# Shaping a nanobody against an XRE family regulator

Our target is a transcriptional regulator of the XRE family from Bacillota, possibly just one domain of it. Our binder is a nanobody of 123 residues.

Target sequence: MPLKFTVRLKQILFERGMTQKELVELTGLRPAAISEFANNRRSVINTEHLVRVAEALNIKDISELIRFEEVKQ

Starting nanobody: QVQLQESGGGLVQAGGSLRLSCAASERISSLEIMGWFRQAPGREREFLAQINWIEGDTYYAESVKDRTTISRDNAKNTVYLEMNNLNADDTGIYFCAALLEDEEDEEPRQKYWGQGTQVTVSS

A model of the two together, with the target as the first chain:
């Protein structure tokens, strides 16, 4: 079955009522880095960015942030 | 400017079900996520469920996932929440929320809230 790589950042921010601007402030990352990650626009993942986002969101399980999902019909 | 209108609240008997709807006031090509929250008196707002507008993927708060369903009707710009087996702890104001993408990724994502609809569960 084919898989897709899914970034759940938008879903987490929605759940918590947090804006990307607030995440930018908490992580110290550039707005573009947050936006590109949220939209899964890169073929390469920056692990430092992952850690900063996870720390800012108090996430300990990486699967809350990124996942493989089956492609729907 | 997007306006969200919830409906379907009211008095419900314990063990019963609720079915809420929330319509967006205008067609929005940038609508990305819609979802539901609730707030009981004296407590903080609690996330219940969300749905990705285009793909239809759903996510639920762990505390309610086994009795809750979120769905949408894209043609009507409407999201629905069904919750079964209600109890007194489900009493509160239920809010619809929507996340829109800005035209450019340079702007913060915008989140909009409805005014809320009261759901009261009686014994």
């Amino acid at each position: 079955m084919p898989l897709k790589f899914t970034v759940r950042l938008k879903q987490i921010l929605f759940e918590r009522g947090m804006t990307q601007k607030e995440l930018v402030e908490l992580t110290g990352l550039r707005p573009a880095a947050i936006s590109e990650f949220a939209n899964n626009r890169r073929s390469v993942i920056n692990t430092e960015h992952l850690v900063r986002v996870a720390e800012a969101l108090n996430i300990k399980d990486i699967s809350e942030l990124i996942r493989f999902e089956e492609v729907k019909q | 400017q997007v306006q969200l209108q919830e409906s379907g609240g009211g008095l419900v008997q314990a063990g019963g079900s609720l079915r809420l709807s929330c319509a967006a006031s205008e067609r929005i090509s940038s609508l990305e996520i819609m979802g539901w929250f609730r707030q009981a008196p004296g407590r903080e707002r609690e996330f219940l469920a969300q749905i990705n507008w285009i793909e239809g993927d759903t996510y639920y708060a762990e505390s309610v996932k086994d009795r809750t369903t979120i769905s949408r009707d894209n043609a009507k710009n409407t999201v629905y929440l069904e919750m079964n087996n209600l109890n007194a702890d489900d009493t509160g104001i239920y809010f619809c929320a929507a996340l829109l993408e800005d035209e450019e990724d340079e702007e913060p994502r915008q989140k909009y809230w409805g005014q809320g609809t009261q759901v009261t569960v009686s014994s």

We number each chain sequentially, without any antibody numbering scheme. The site is mostly helical. Several binder side chains gather around target F14, with K10 and Q11 nearby, while the nanobody's CDR3 loop reaches toward target Q20, K21, S35 and R41.

Each mutant is built on the running best and compared with it. Every structure, and every gain, loss or tie, is a computational estimate rather than a measurement.

## 1. P108L

We begin in CDR3, where P108 rests against target K21. The predicted effect of P108L on binding is neutral, so we keep the starting design. The leucine meets target T19 instead, and binder D105 loses its hydrogen bond to target S35, perhaps an even trade.

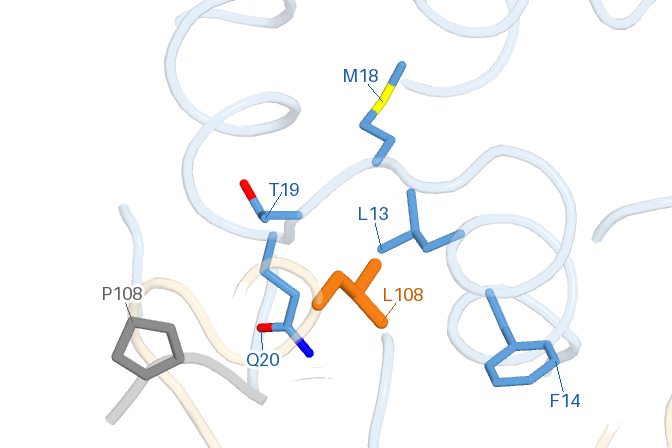
P108L near target T19 and Q20, with the old binder overlaid on the new pose, the old side chain gray, the new one orange and target residues blue. Throughout, dashed lines are the polar contacts of just the one model drawn; the text follows the consensus of the predictions, so the two can differ.

## 2. E101D

Also in CDR3, E101 has no lasting contact with the target. In this binder, E101D does not appreciably alter predicted binding, and we leave it behind. The shorter acid only grazes target K10 and N39, probably too lightly to matter.

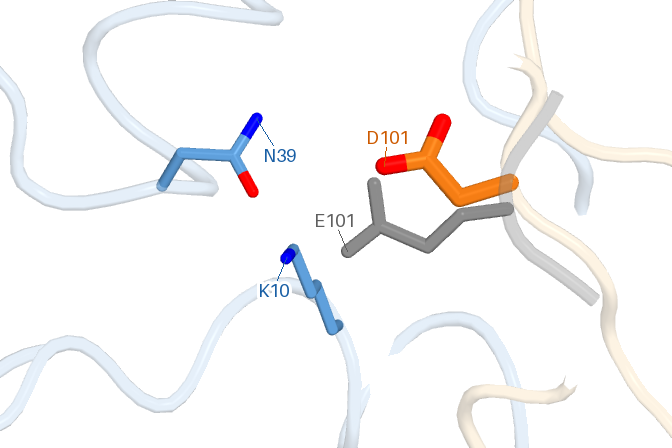
E101D beside target K10 and N39.

## 3. L99V and D105N

Binder L99 lies against target F14, while D105 hydrogen-bonds to target S35 and forms a salt bridge with R41. Our calculations indicate that L99V with D105N is neutral toward complex formation, so neither is kept. Valine still reaches F14, but the asparagine lets go. A new hydrogen bond from binder D102 to target Q20 may compensate.

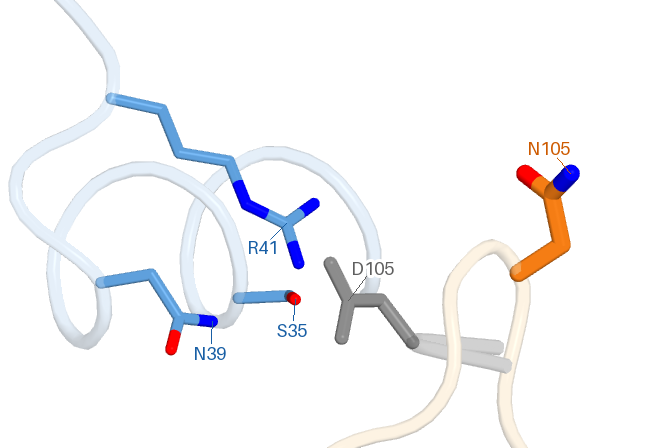
D105N with target S35, N39 and R41.

## 4. E32D and G35R

In CDR1, E32 forms a salt bridge with target K10, and G35 sits just within reach of target F14. Predicted binding after E32D and G35R is far worse than that of the running best. No reliable pose emerges. An arginine may crowd F14, but we cannot separate that from shortening the acid.

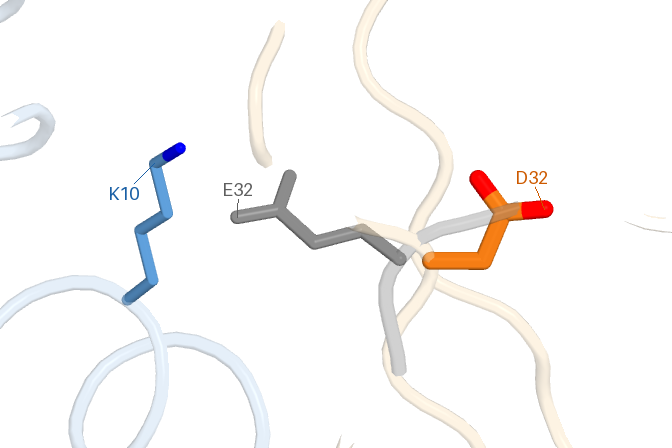
E32D and target K10, with the mutant overlaid on the earlier pose.

## 5. D105N and K111I

Binder D105 holds target S35 and R41, and K111 leans on target F14 and hydrogen-bonds to its backbone. The D105N and K111I mutant is predicted to bind better, and it becomes the running best. N105 has no settled partner, while I111 lies against target F14 and G17. A nonpolar side chain plausibly suits that patch, though K111I is not tested alone.

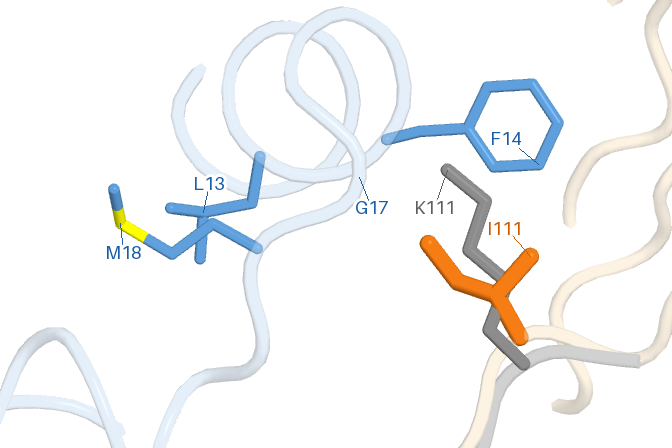
K111I among target L13, F14, G17 and M18.

## 6. R109Q and Q110D

At this point binder R109 only brushes target T19, and Q110 makes no consistent contact. With R109Q and Q110D, the modelled bond with the target is stronger than in the running best, so we carry both forward. Q109 hydrogen-bonds to target K10 and Q20, and D110 skims T19. A neutral amide may approach K10 more easily than a positive arginine, but the gain belongs to the pair.

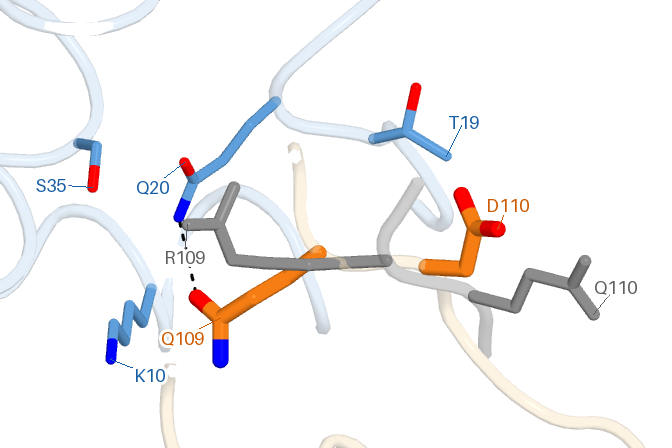
R109Q and Q110D with target K10, T19, Q20 and S35.

## 7. G35P and L99I

Binder G35 grazes target F14, and L99 contacts both K10 and F14. The computed effect of G35P and L99I on binding is strongly negative. We have no trustworthy pose to inspect. Proline restricts the backbone and isoleucine branches close to it, so either might distort this surface.

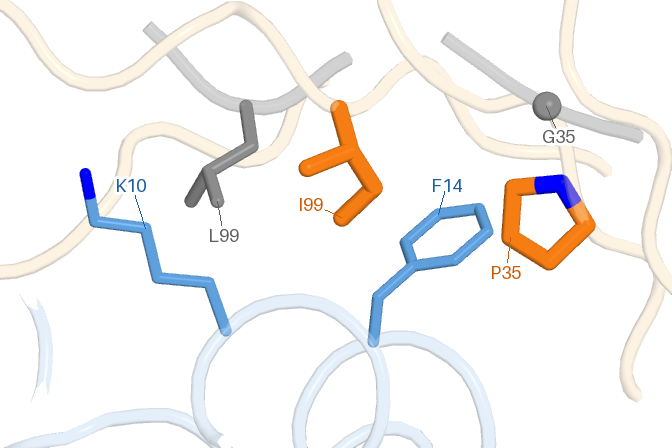
G35P and L99I near target K10 and F14.

## 8. P108L

Binder P108 still rests on target K21. In this binder, P108L boosts predicted binding, and we keep it. The leucine nestles among target Q20, K21, V24 and P31. Binder F37 also gains target G17, and the Q109 backbone hydrogen-bonds to target Q20. Remember that this same mutation is neutral in the starting design. The intervening CDR3 changes probably position the loop so that leucine can reach this patch.

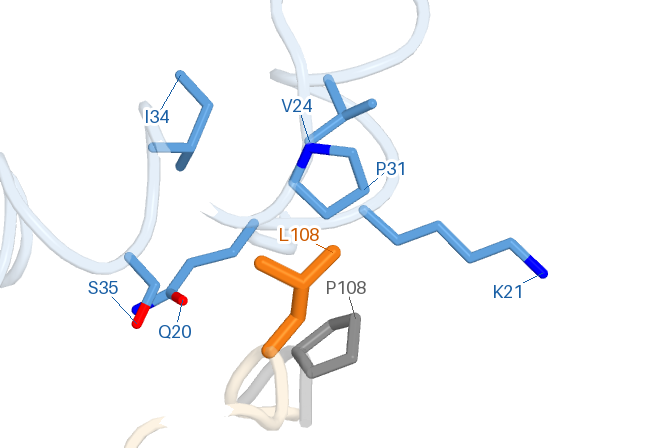
P108L among target Q20, K21, V24 and P31.

## 9. E32A

Binder E32 lies along target K10 and pairs with its charge. Our calculations indicate that E32A strongly disfavors complex formation. Alanine makes no stable contact, and elsewhere binder F37 loses target G17 and N105 its hydrogen bond to target R41, although F47 gains target F14. Because this mutation stands alone, it suggests that the salt bridge is an important anchor.

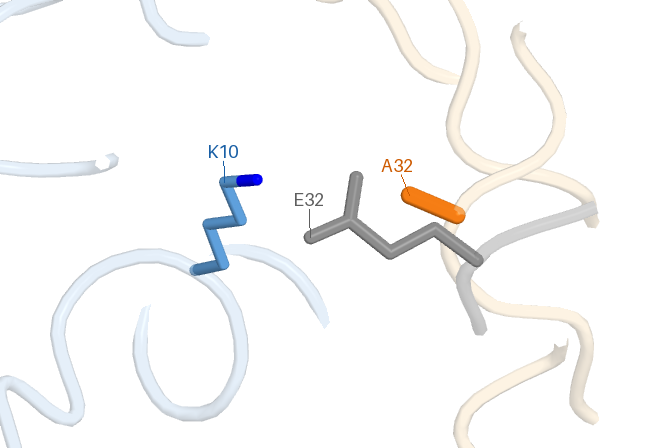
E32A beside target K10.

## 10. A98F and N105K

Binder A98 hardly reaches target F14, while N105 by now hydrogen-bonds to target R41. Expected binding after A98F and N105K is worse than that of the running best. The larger F98 still only skims F14, and K105 bonds to target S35 and R41 through its backbone. A positive charge near R41, or a poorly accommodated ring, could be responsible.

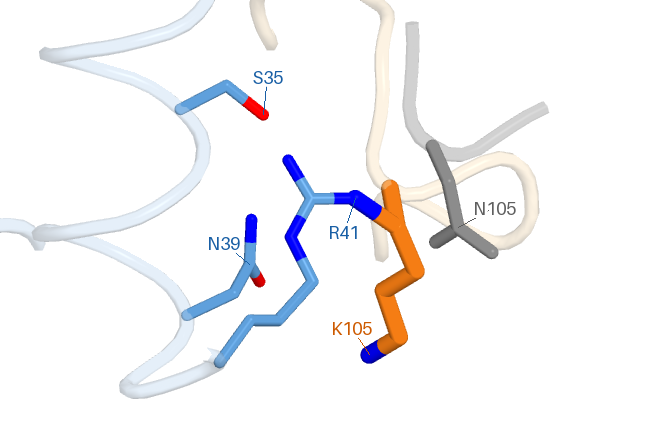
N105K with target S35, N39 and R41.

## 11. L108M and I111V

Binder L108 fills the patch around target V24, and I111 covers target F14 and G17. The L108M and I111V mutant is predicted to bind far worse. Methionine keeps leucine's partners, but V111 and binder F37 both lose G17, and the Q109 backbone releases target Q20. Exact shape seems to matter, though these shifts hardly explain so large a drop.

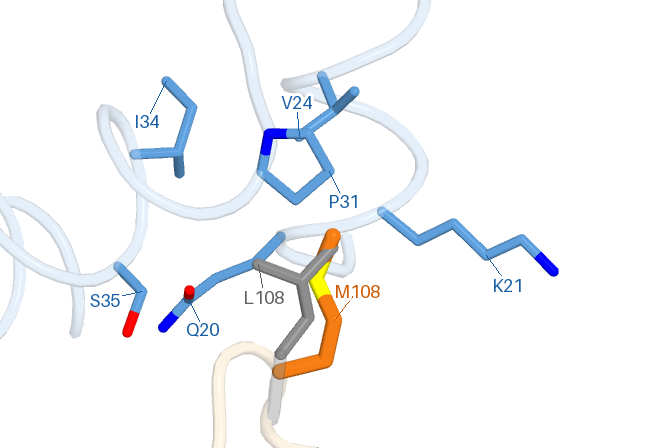
L108M among target Q20, K21, V24 and P31.

## 12. N105T and L108S

Binder N105 engages target R41, and L108 touches target Q20, K21, V24 and P31. With N105T and L108S, the modelled bond with the target is weaker than in the running best. Neither new residue holds a contact, and binder Q109 loses its hydrogen bond to target K10 and its backbone bond to Q20. Serine is probably too small and polar to replace leucine, though threonine may share the blame.

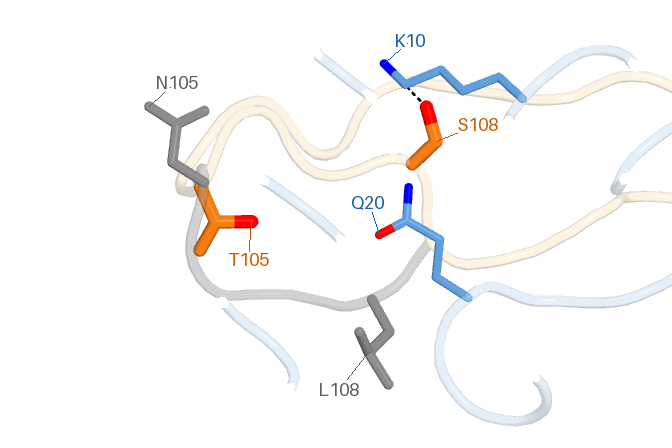
L108S and N105T with target K10 and Q20, the old binder overlaid on the new pose.

## 13. G35N

Binder G35, which has no side chain, lies at the edge of target F14. The predicted effect of G35N on binding is strongly negative. Again there is no dependable pose, and this time no second mutation to suspect. With arginine and proline also appearing in much poorer mutants, we infer that this position needs glycine's small size or backbone freedom.

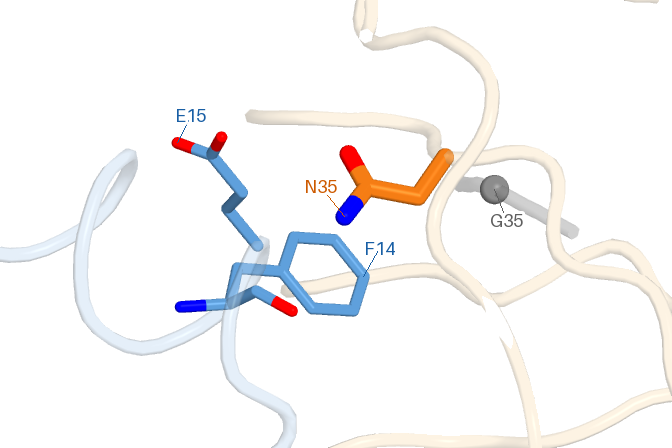
G35N near target F14 and E15.

## 14. E55D and L108V

In CDR2, E55 forms a salt bridge with target K4, while binder L108 occupies the patch around target V24. In this binder, E55D with L108V reduces computed binding. D55 loses K4, V108 loses V24, and the Q109 backbone bond to target Q20 disappears. Both replacements may simply be too short.

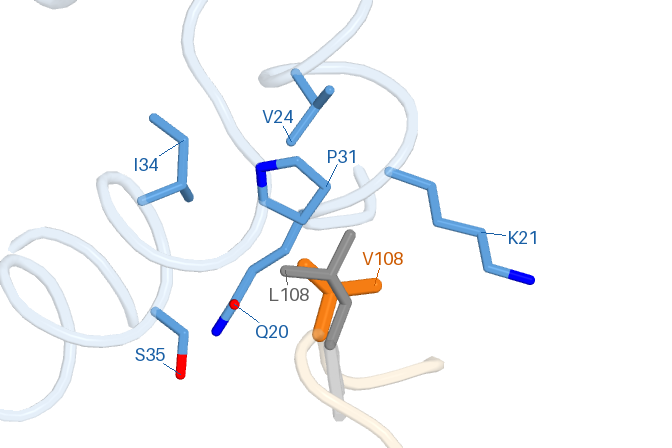
L108V with target Q20, K21, V24 and P31.

## 15. I33L and I111T

Binder I33 sits against target K10 and F14, and I111 against F14 and G17. Our calculations indicate that I33L with I111T disfavors complex formation. L33 keeps the same neighbours, whereas T111 and binder F37 lose G17. That echoes the mutant containing I111V and suggests, without isolating it, a cost to shrinking position 111.

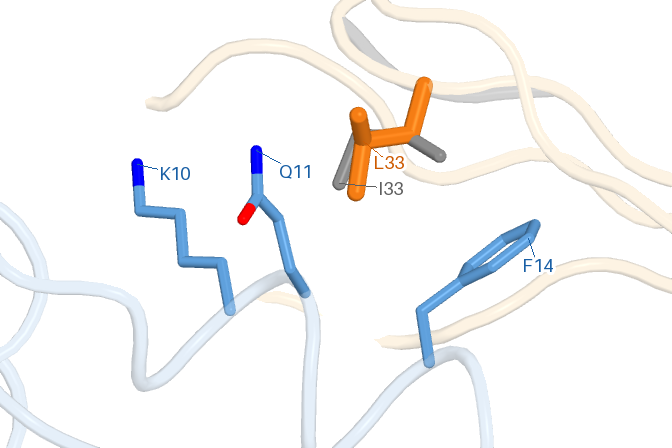
I33L beside target K10, Q11 and F14.

## 16. E107W and L108V

Binder E107 lightly touches target S35, and L108 spans target Q20, K21, V24 and P31. Predicted binding after E107W and L108V is far worse than that of the running best. Tryptophan settles on P31 and valine leaves the patch altogether. Hydrogen bonds to target R41 and K10 go too, so the bulky ring may be displacing the loop.

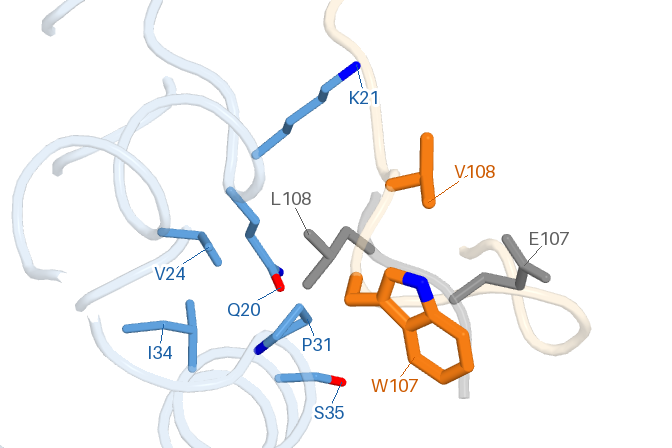
E107W and L108V with target Q20, K21, V24 and P31.

## 17. A97L

At the base of CDR3, A97 touches target F14. The A97L mutant is expected to bind worse. Leucine still meets F14, and binder E107 gains target A32, but binder F37 loses both F14 and G17, and N105 its hydrogen bond to target R41. The extra bulk probably crowds a neighbour out.

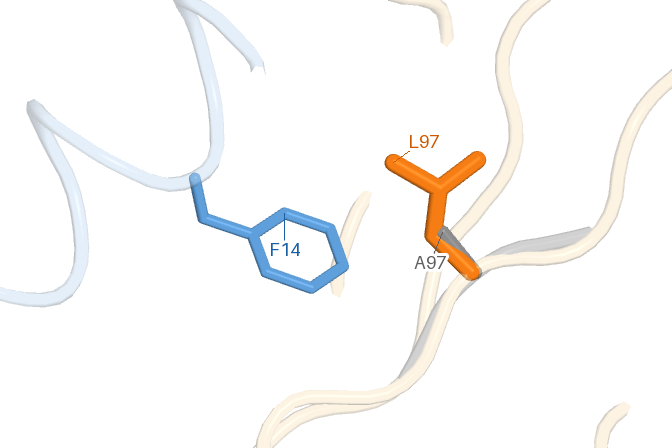
A97L against target F14.

## 18. L99V and D102S

Binder L99 contacts target K10 and F14, while D102 brushes target S35 and R41. With L99V and D102S, the modelled bond with the target is stronger than in the running best, and we keep both.

V99 retains only F14, and S102 just skims R41. Elsewhere, binder R45 hydrogen-bonds to the backbone of target G17, F47 meets target F14 and E106 meets target A32. In exchange, binder Q50 loses its bond to the target Q11 backbone, and I111 leaves F14. The gain may come from this resettling, which we cannot assign to either mutation.

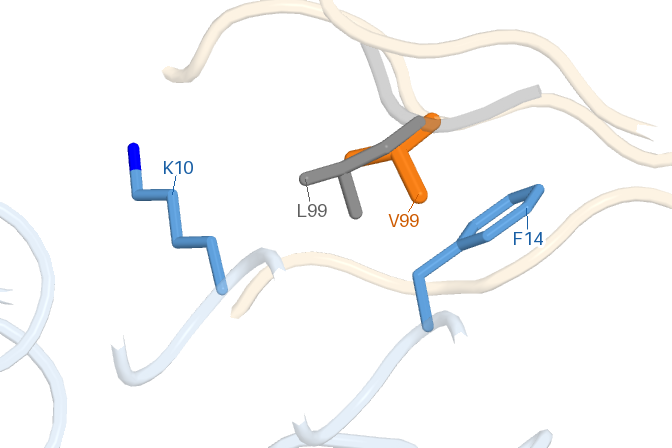
L99V beside target K10 and F14.

## 19. Q109V and I111L

Binder Q109 hydrogen-bonds to target K10 and Q20, and I111 now rests on target G17 and M18. The predicted effect of Q109V and I111L on binding is negative. Valine keeps the backbone bond to Q20 but cannot make glutamine's side-chain bonds. L111 trades M18 for F14, and binder R45 and W113 lose their hold on G17. The missing hydrogen bonds are a plausible cause, alongside the altered packing.

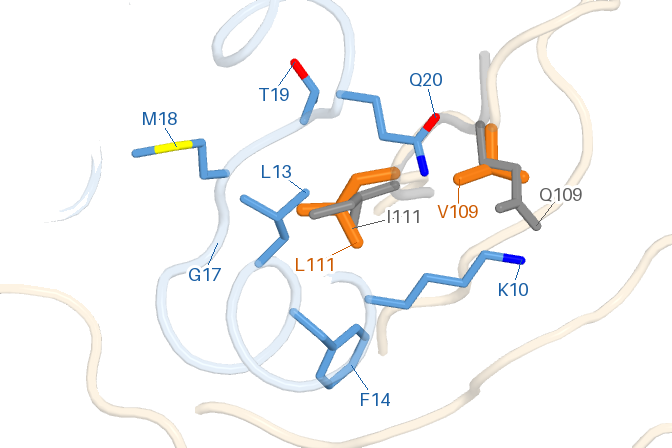
Q109V and I111L with target K10, F14, G17, M18 and Q20.

## The best design and what this target wants

The best design overall is mutant 18, which carries L99V, D102S, D105N, P108L, R109Q, Q110D and K111I. It is predicted to bind far better than the start, and its interface is modelled with confidence.

Final nanobody: QVQLQESGGGLVQAGGSLRLSCAASERISSLEIMGWFRQAPGREREFLAQINWIEGDTYYAESVKDRTTISRDNAKNTVYLEMNNLNADDTGIYFCAAVLESEENEELQDIYWGQGTQVTVSS

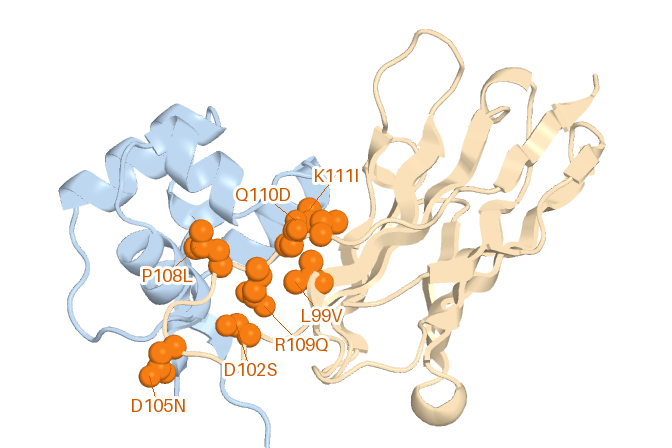
The whole final complex, with the target pale blue, the binder pale orange and side chains that differ from the start as orange spheres.

So what do the predictions favor? First, they favor a snug, largely nonpolar cradle for target F14, built from binder I33, F37, F47, Q50, A97 and V99, with glycine kept at 35. Second, they favor polar partners for target K10: glutamate at binder position 32, and glutamine at 109, which also bonds to target Q20. Third, they favor well-fitted hydrophobic side chains in CDR3. Leucine at 108 suits the patch around target V24 and P31, given the right loop around it, and isoleucine at 111 covers target G17 and M18.

The clearest things to avoid are removing the acid at binder position 32, replacing G35 and enlarging A97. With less certainty, because the mutations come in pairs, the predictions also discourage lysine at 105, tryptophan at 107, valine at 109, and even similar-looking substitutes for L108 and I111.